# Designing a minibinder for ferrous iron transport protein A

The target is ferrous iron transport protein A from Acetobacteraceae.

Target sequence: MRLTQLSVASHSVIDHIEPLGPDDVIARRLGELGFVPGEPVRMIAHGPLGGDPVAVEIGFTRFALRQAEADRVILRSDPGERLAAE

Starting minibinder: NPLYDKVEKAAKKLLKKAKRLLRKVKKVKDSPDVRDAIDILEFFIKVFKAILKILKKERDTISQEKLEEYLILAITIDGTMNNLVSSVGVNPHQ

Computed backbone of the complex, before any changes:
Amino acid sequence: MRLTQLSVASHSVIDHIEPLGPDDVIARRLGELGFVPGEPVRMIAHGPLGGDPVAVEIGFTRFALRQAEADRVILRSDPGERLAAE
Amino acid sequence: NPLYDKVEKAAKKLLKKAKRLLRKVKKVKDSPDVRDAIDILEFFIKVFKAILKILKKERDTISQEKLEEYLILAITIDGTMNNLVSSVGVNPHQ
């Protein structure tokens, strides 16, 4: 599941960042911002351009991501946890 | 509607801020990070323009819920712009 598929007020846990290529500046920046495996993430808002950008919360910091950026974030599907489903 | 006015003021202020930051980032030494920051700022300018257009078109009909969502988004974009331009050596408060 990708971060862009998370509904507003739902939360999940980051599994990994999926770069589009070997020197993906966006993927590196996401890692530097704290989008790392195991980090909880919450969807806060969808923007006016067909849901673009999205506002998300990592820790106590909020980021506005373009949908292409959010599409790089892969969420965990944990059978024992309901985080991805909420 | 006081929330409408708050969202409109925020969008107008942040549109001006995004344009100012874009001009400053364009003066920084070219790099992949600087090019990405330019693209993001140009996108945020489009977002604030879209919010203002929607506010104007839906002045009498826009829901409280949509106004709250736009305010949250505007505040979030503001923080994102600060982090973004700082990462390429630009002071977001000047």

All structures and binding changes here come from a computational model that assesses predicted interfaces, and none is measured.

## The middle of helix 2

Q: If F43I goes into helix 2 of the binder, is the complex more or less stable?

A: Far less stable than with the starting design, the model predicts. Binder F43 rests against target L49, D52, P53 and R66, while isoleucine keeps only R66. Target L49 also trades binder A50 for V47. The shorter, branched side chain probably cannot cover the loop surface that the ring reaches, so F43 stays.

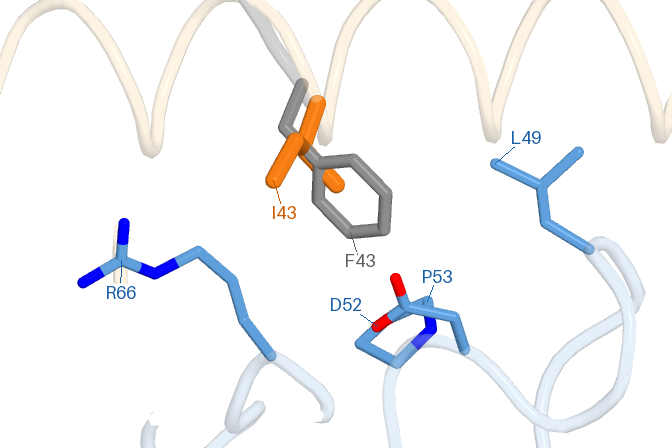
F43I beside target L49, D52, P53 and R66, with the old side chain in gray, the new one in orange and target residues in blue. Dashes in these pictures mark polar contacts in a single prediction; the text goes by what most predictions agree on, which may be fewer bonds.

Q: In the model, does F43K tighten or loosen the complex?

A: Neither; it comes out about the same. Lysine gives up target L49 and P53, but keeps D52 and R66 and forms a salt bridge with D52. That charge pair may make up for the lost nonpolar contact. The starting sequence remains the best design so far.

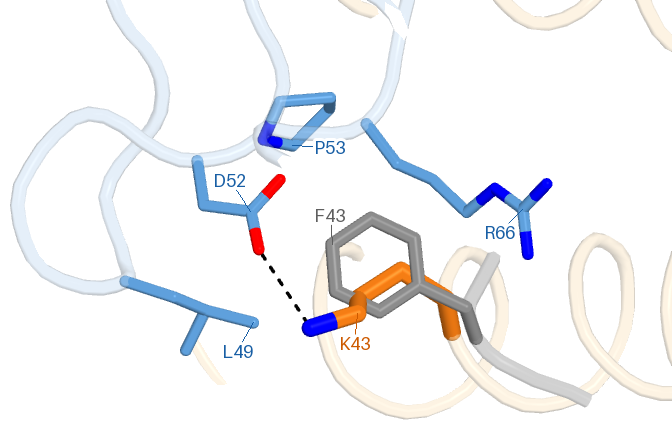
F43K with target L49, D52, P53 and R66.

## Helix 1

Q: Is K6I, in the binder's first helix, affinity-enhancing, affinity-reducing or neutral?

A: Strongly affinity-reducing, by prediction. Binder K6 has no lasting contact with the target, yet with isoleucine there the model cannot place the binder reliably. The contacts do not explain this result, and the mutation is dropped.

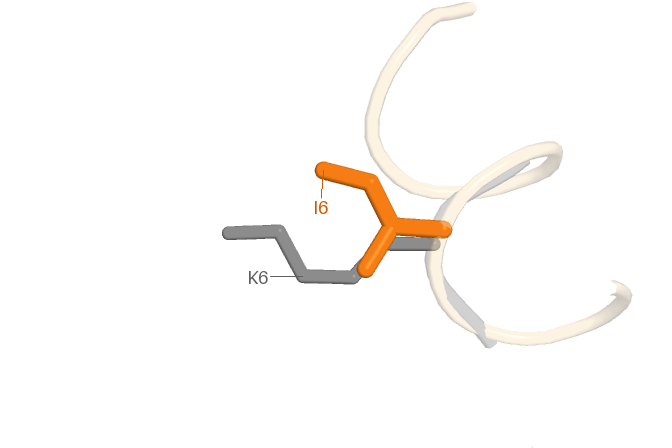
K6I laid onto the earlier design's pose, with no target residue near enough to draw.

## Helix 3 and the target's strands

Q: Does putting I77R into helix 3 make the complex more or less stable?

A: Much less stable in the model. Binder I77 sits against target A64, whereas arginine meets P53 instead. Binder F44 also loses target A64, and binder T76 loses A55. A long, charged side chain seems to unsettle this nonpolar patch, and a new salt bridge from binder D39 to target R66 does not rescue the design.

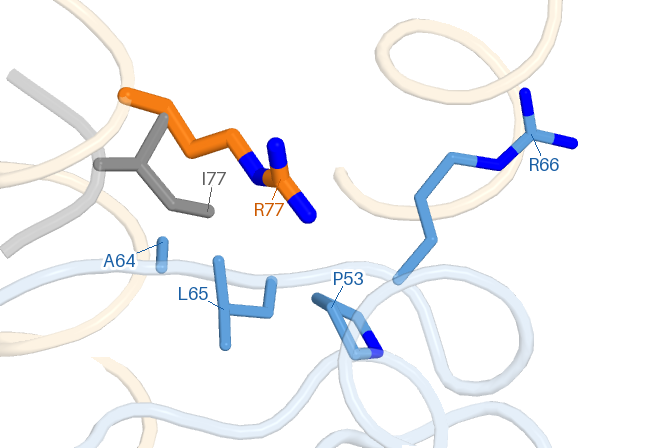
I77R near target P53, A64, L65 and R66.

Q: Does T76Q, one position earlier, tighten or loosen the modelled complex?

A: It loosens it greatly. Binder T76 nestles among target strand residues A55, R62, F63 and A64. With glutamine, no dependable binding arrangement emerges. The likely reason is that this close fit has no room for a larger side chain.

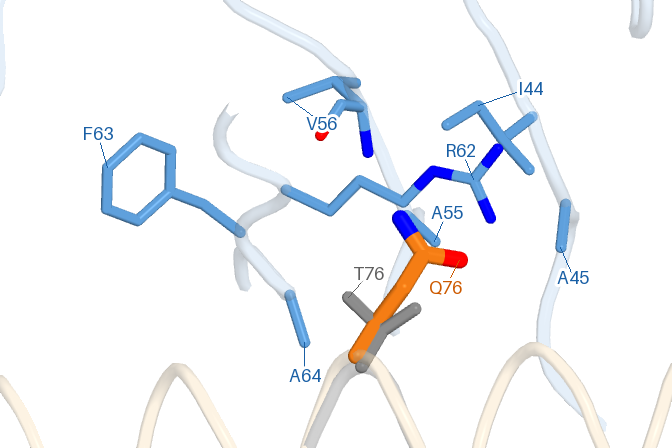
T76Q overlaid on the earlier design's pose, among target residues including A55, R62, F63 and A64.

Q: How should E69D, in binder helix 3, be classified: affinity-enhancing, affinity-reducing or neutral?

A: Affinity-reducing, with a large predicted loss. Binder E69 lies against target A45 and hydrogen-bonds to the backbone of H46. The aspartate design has an uncertain position on the target. Aspartate keeps the charge but is one methylene shorter, which suggests that reach matters here.

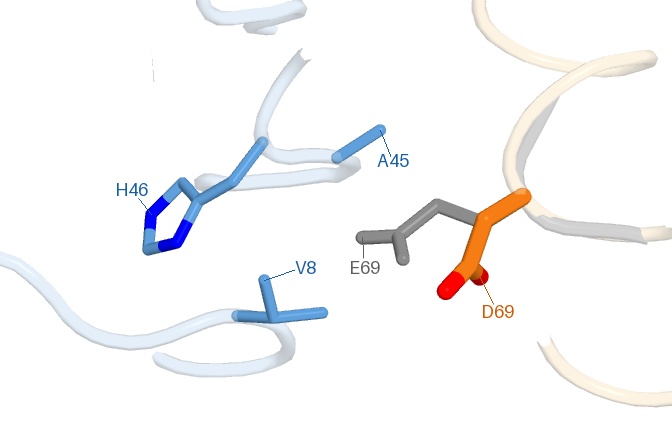
Binder E69D laid onto the earlier design's pose, beside target V8, A45 and H46.

Q: With L73I in helix 3, is the complex more or less stable?

A: More stable, according to the model. Binder L73 touches only target P53. Isoleucine keeps that contact and adds A45, H46, G47 and A55. The two side chains are the same size, but isoleucine branches nearer the backbone, a shape that appears to fit better where the target's strands meet their loop. L73I becomes the best design so far and is carried forward.

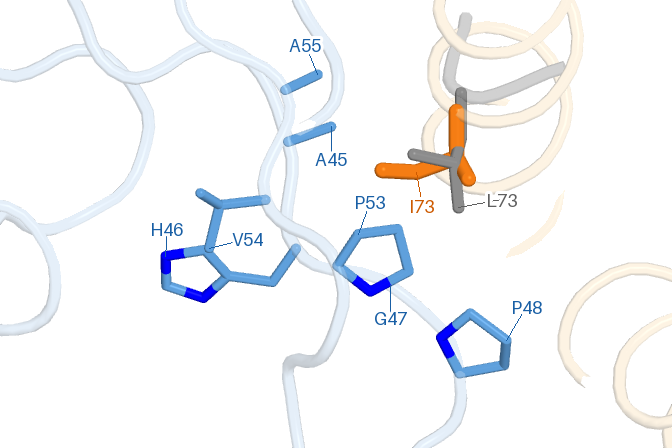
L73I with target A45, H46, G47, P48, P53, V54 and A55.

Q: Does adding I72M next door tighten or loosen the complex?

A: It sharply loosens the predicted complex. In the L73I design, binder I72 leans on target I44 and A45. Methionine leaves the model unsure how the partners meet. It is still hydrophobic, but its longer, more flexible chain may suit this strand surface less well than a compact branched one.

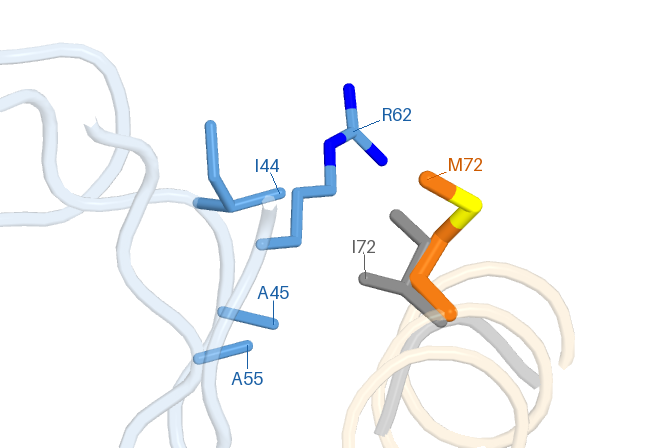
I72M superimposed on the earlier design's pose, near target I44, A45, A55 and R62.

Q: Does I72V enhance affinity, reduce it or leave it alone?

A: It is predicted to be about neutral. Valine holds on to target A45 and lets go of I44, so the latter contact looks dispensable as long as a compact, branched side chain remains. With nothing gained, the binder keeps I72.

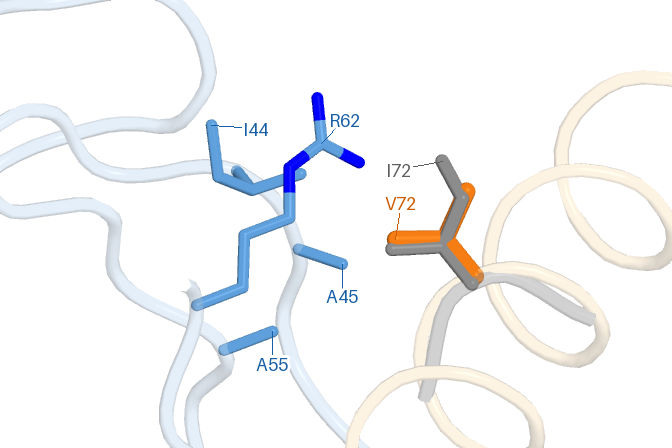
I72V facing target I44, A45, A55 and R62.

## Along helices 2 and 3

Q: If F44I goes into helix 2, is the complex more or less stable?

A: Less stable, by prediction. Binder F44 reaches target A64, while isoleucine makes no consistent target contact. Farther along the helix, the salt bridges from binder D33 to target R28 and from binder D36 to target R66 disappear. The ring may help seat the helix as well as touch the target.

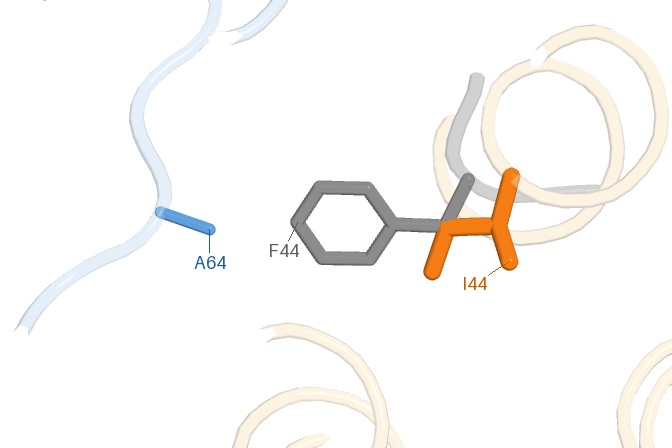
Binder F44I next to target A64.

Q: Does P32R, near the start of helix 2, tighten or loosen the modelled complex?

A: It loosens it by a wide margin. Binder P32 only grazes target V25, and the arginine design cannot be positioned with confidence. So faint a contact explains little. Proline may help start the helix, or the added positive charge may sit badly near target R28 and R29.

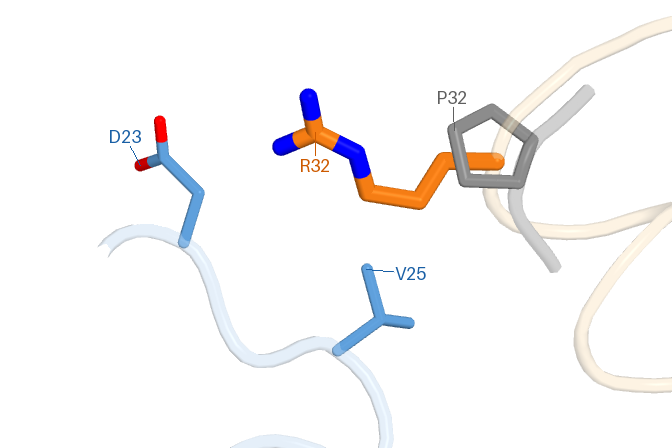
P32R with target D23 and V25.

Q: With L73I now present in helix 3, is I77R affinity-enhancing, affinity-reducing or neutral?

A: Again strongly affinity-reducing in the model. This time arginine keeps the contact with target A64 and adds P53. However, binder D33 loses its salt bridge to target R28, and binder D36 loses those to R29 and R66, although binder D39 gains one to R66. The drop on both backgrounds suggests that this spot suits a compact, nonpolar side chain.

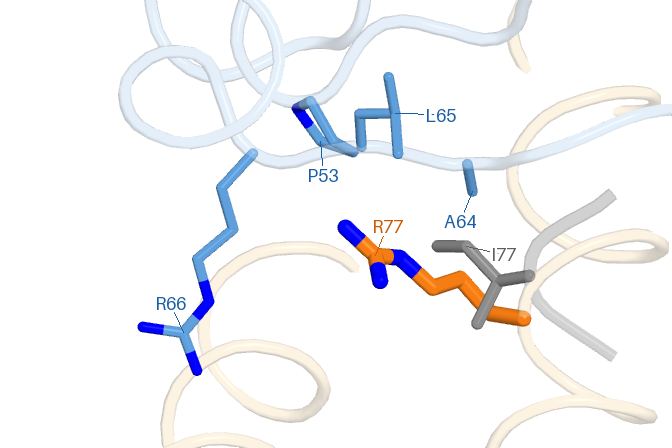
I77R alongside target P53, A64, L65 and R66.

Q: Does D33N, early in helix 2, leave the complex more or less stable?

A: About equally stable in the prediction. Binder D33 forms a salt bridge with target R28, while neutral asparagine merely brushes V25. That bridge apparently adds little, perhaps because water competes for charges at the edge of an interface. D33 is retained.

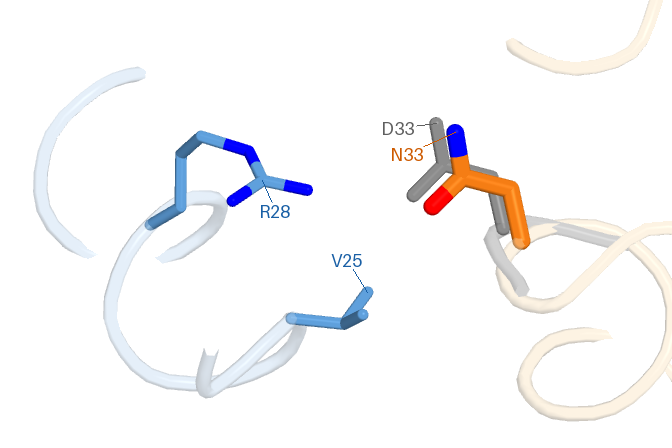
D33N near target V25 and R28.

Q: In helix 3, does T76Y tighten or loosen the complex?

A: It loosens the computed complex severely. Threonine's fit against target A55, R62, F63 and A64 gives way to a design with no clear placement. Tyrosine and glutamine differ in chemistry but are both larger than threonine, which points to a size limit.

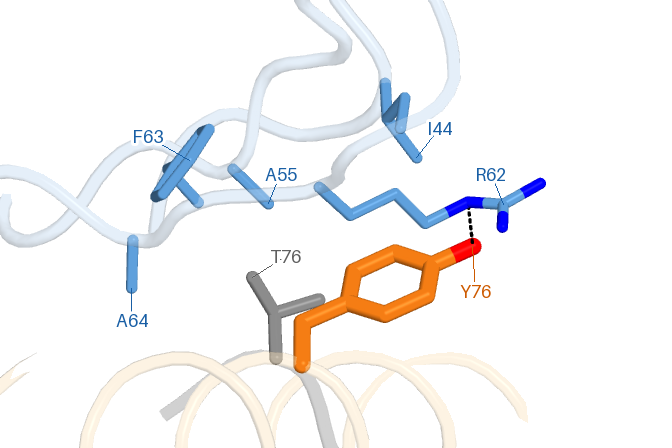
T76Y among target I44, A55, R62, F63 and A64.

## Helix 2 and the target's loop around L49

Q: Is F43Q predicted to be affinity-enhancing, affinity-reducing or neutral?

A: Affinity-reducing. Glutamine hydrogen-bonds to target D52 and stays against R66, but loses the ring's contacts with L49 and P53. Lysine loses those too and breaks even on the starting background, so a neutral hydrogen bond seems to repay less than a salt bridge.

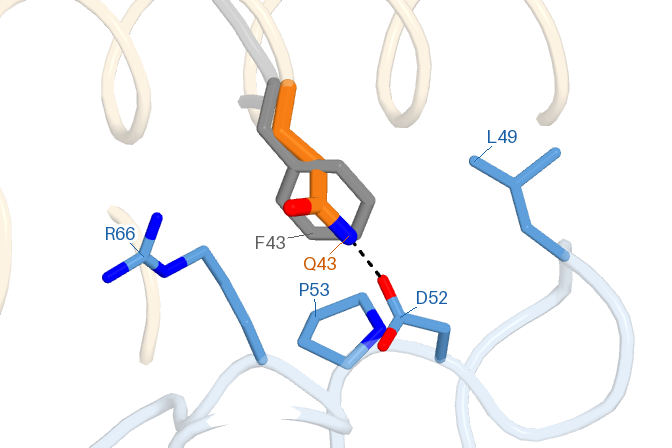
F43Q facing target L49, D52, P53 and R66.

Q: If the binder takes F43W instead, is the complex more or less stable?

A: Far less stable, the model says. Tryptophan preserves the contacts with target L49, D52 and R66 but misses P53. Being aromatic is evidently not enough, and the bulkier ring may be unable to settle against the proline. The binder keeps F43.

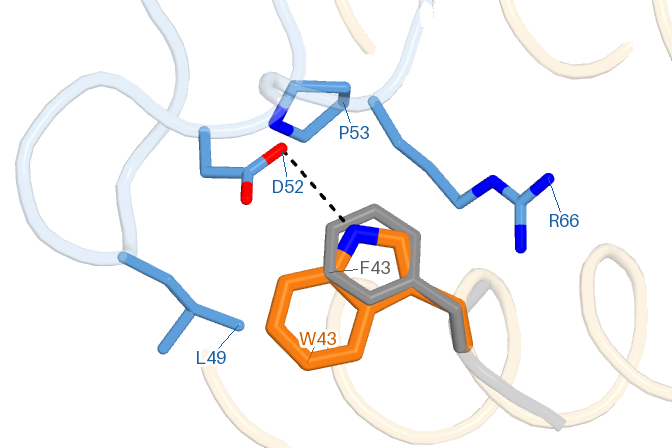
F43W beside target L49, D52, P53 and R66.

Q: One helical turn along, does V47L tighten or loosen the complex?

A: Neither; the modelled binding is about unchanged. Binder V47 touches target P48 and P53, and leucine adds L49. Meanwhile binder A50 loses target L49, and binder E69 loses its contact and backbone hydrogen bond with target H46. The gains and losses may cancel, and V47 stays.

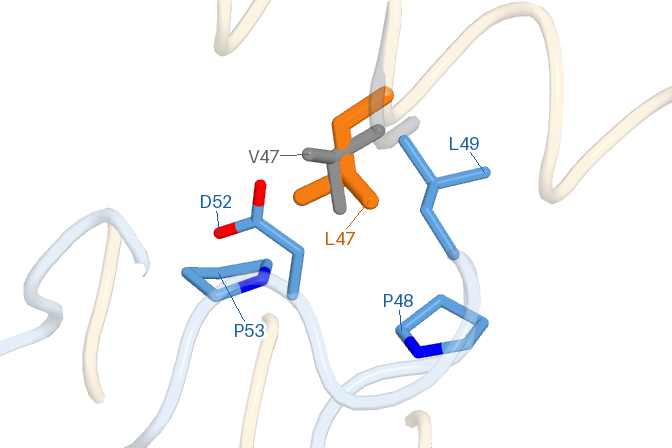
V47L with target P48, L49, D52 and P53.

## Around the target's R29 helix

Q: Does T80Y, late in helix 3, count as affinity-enhancing, affinity-reducing or neutral?

A: Affinity-reducing, by prediction. Binder T80 hydrogen-bonds to the backbone of target A64. Tyrosine loses that bond and only skims the target's R29, L33, A64 and E69, while binder I77 also comes away from A64. Its hydroxyl probably sits too far out to stand in for threonine's.

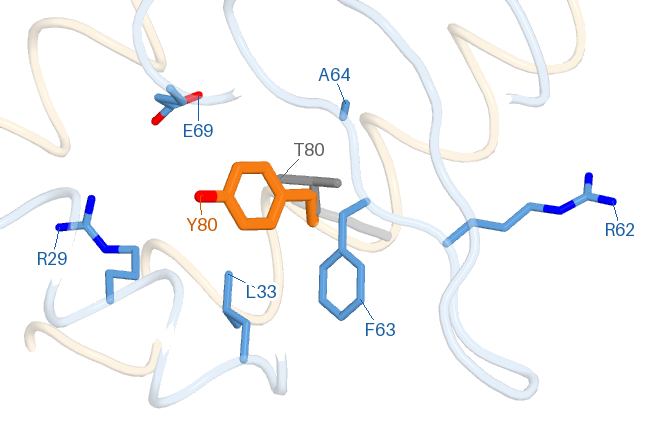
T80Y near target R29, L33, R62, F63, A64 and E69.

Q: With D36L in helix 2, is the complex more or less stable?

A: More stable in the model. Binder D36 touches target V25 and forms salt bridges with R29 and R66, but it also lies near the target's negatively charged E69. Leucine removes that repulsion and lies against V25, I26 and R29 on the target helix.

The target's arginines find other partners. R66 loses binder I40 but forms a salt bridge with binder D39, and R29 gains a hydrogen bond with binder N83 and contact with binder L84. Nonpolar fit, charge relief and these new pairings may all contribute, and this design cannot separate them. D36L is kept.

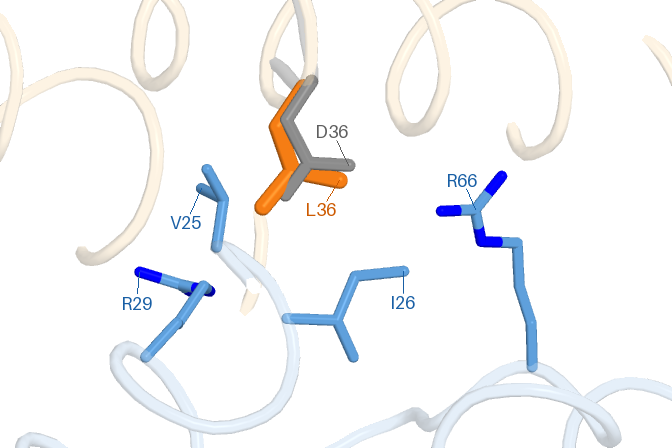
D36L with target V25, I26, R29 and R66.

## The whole interface

The best design overall is D36L/L73I, which is predicted to bind far better than the starting design.

Final sequence: NPLYDKVEKAAKKLLKKAKRLLRKVKKVKDSPDVRLAIDILEFFIKVFKAILKILKKERDTISQEKLEEYLIIAITIDGTMNNLVSSVGVNPHQ

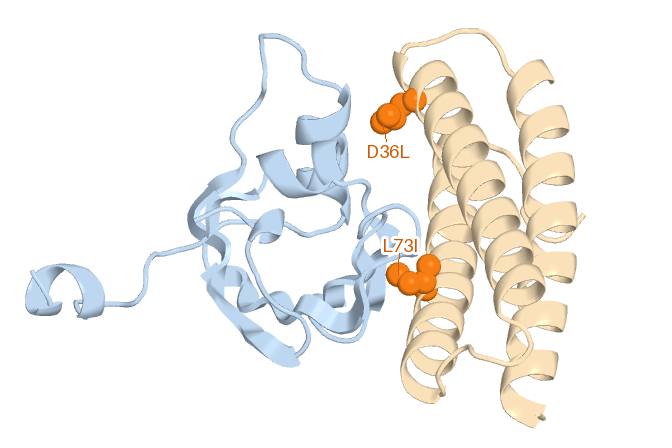
The final complex, with the target in pale blue, the binder in pale orange and the D36L/L73I side chains as orange spheres.

The predictions favor closely fitted side chains on binder helices 2 and 3. On helix 2, they prefer leucine to aspartate at position 36, against target V25, I26 and R29. Phenylalanine suits position 44, where it reaches target A64, and position 43, where it covers the loop around P53. Lysine is a comparable option at 43, pairing with target D52. Position 47 accepts valine or leucine, and position 33 can do without its charge.

On helix 3, they favor compact, branched residues against the target's strands: isoleucine at 73 and 77, isoleucine or valine at 72, and threonine at 76. Glutamate at 69 and threonine at 80 flank this patch with hydrogen bonds to the target's backbone.

The model disfavors larger side chains at binder positions 76 and 80, methionine at 72, arginine at 77, aspartate at 69, isoleucine at 44, and isoleucine, glutamine or tryptophan at 43. K6I and P32R are also predicted to be costly, so a position with little target contact should not be assumed free to change.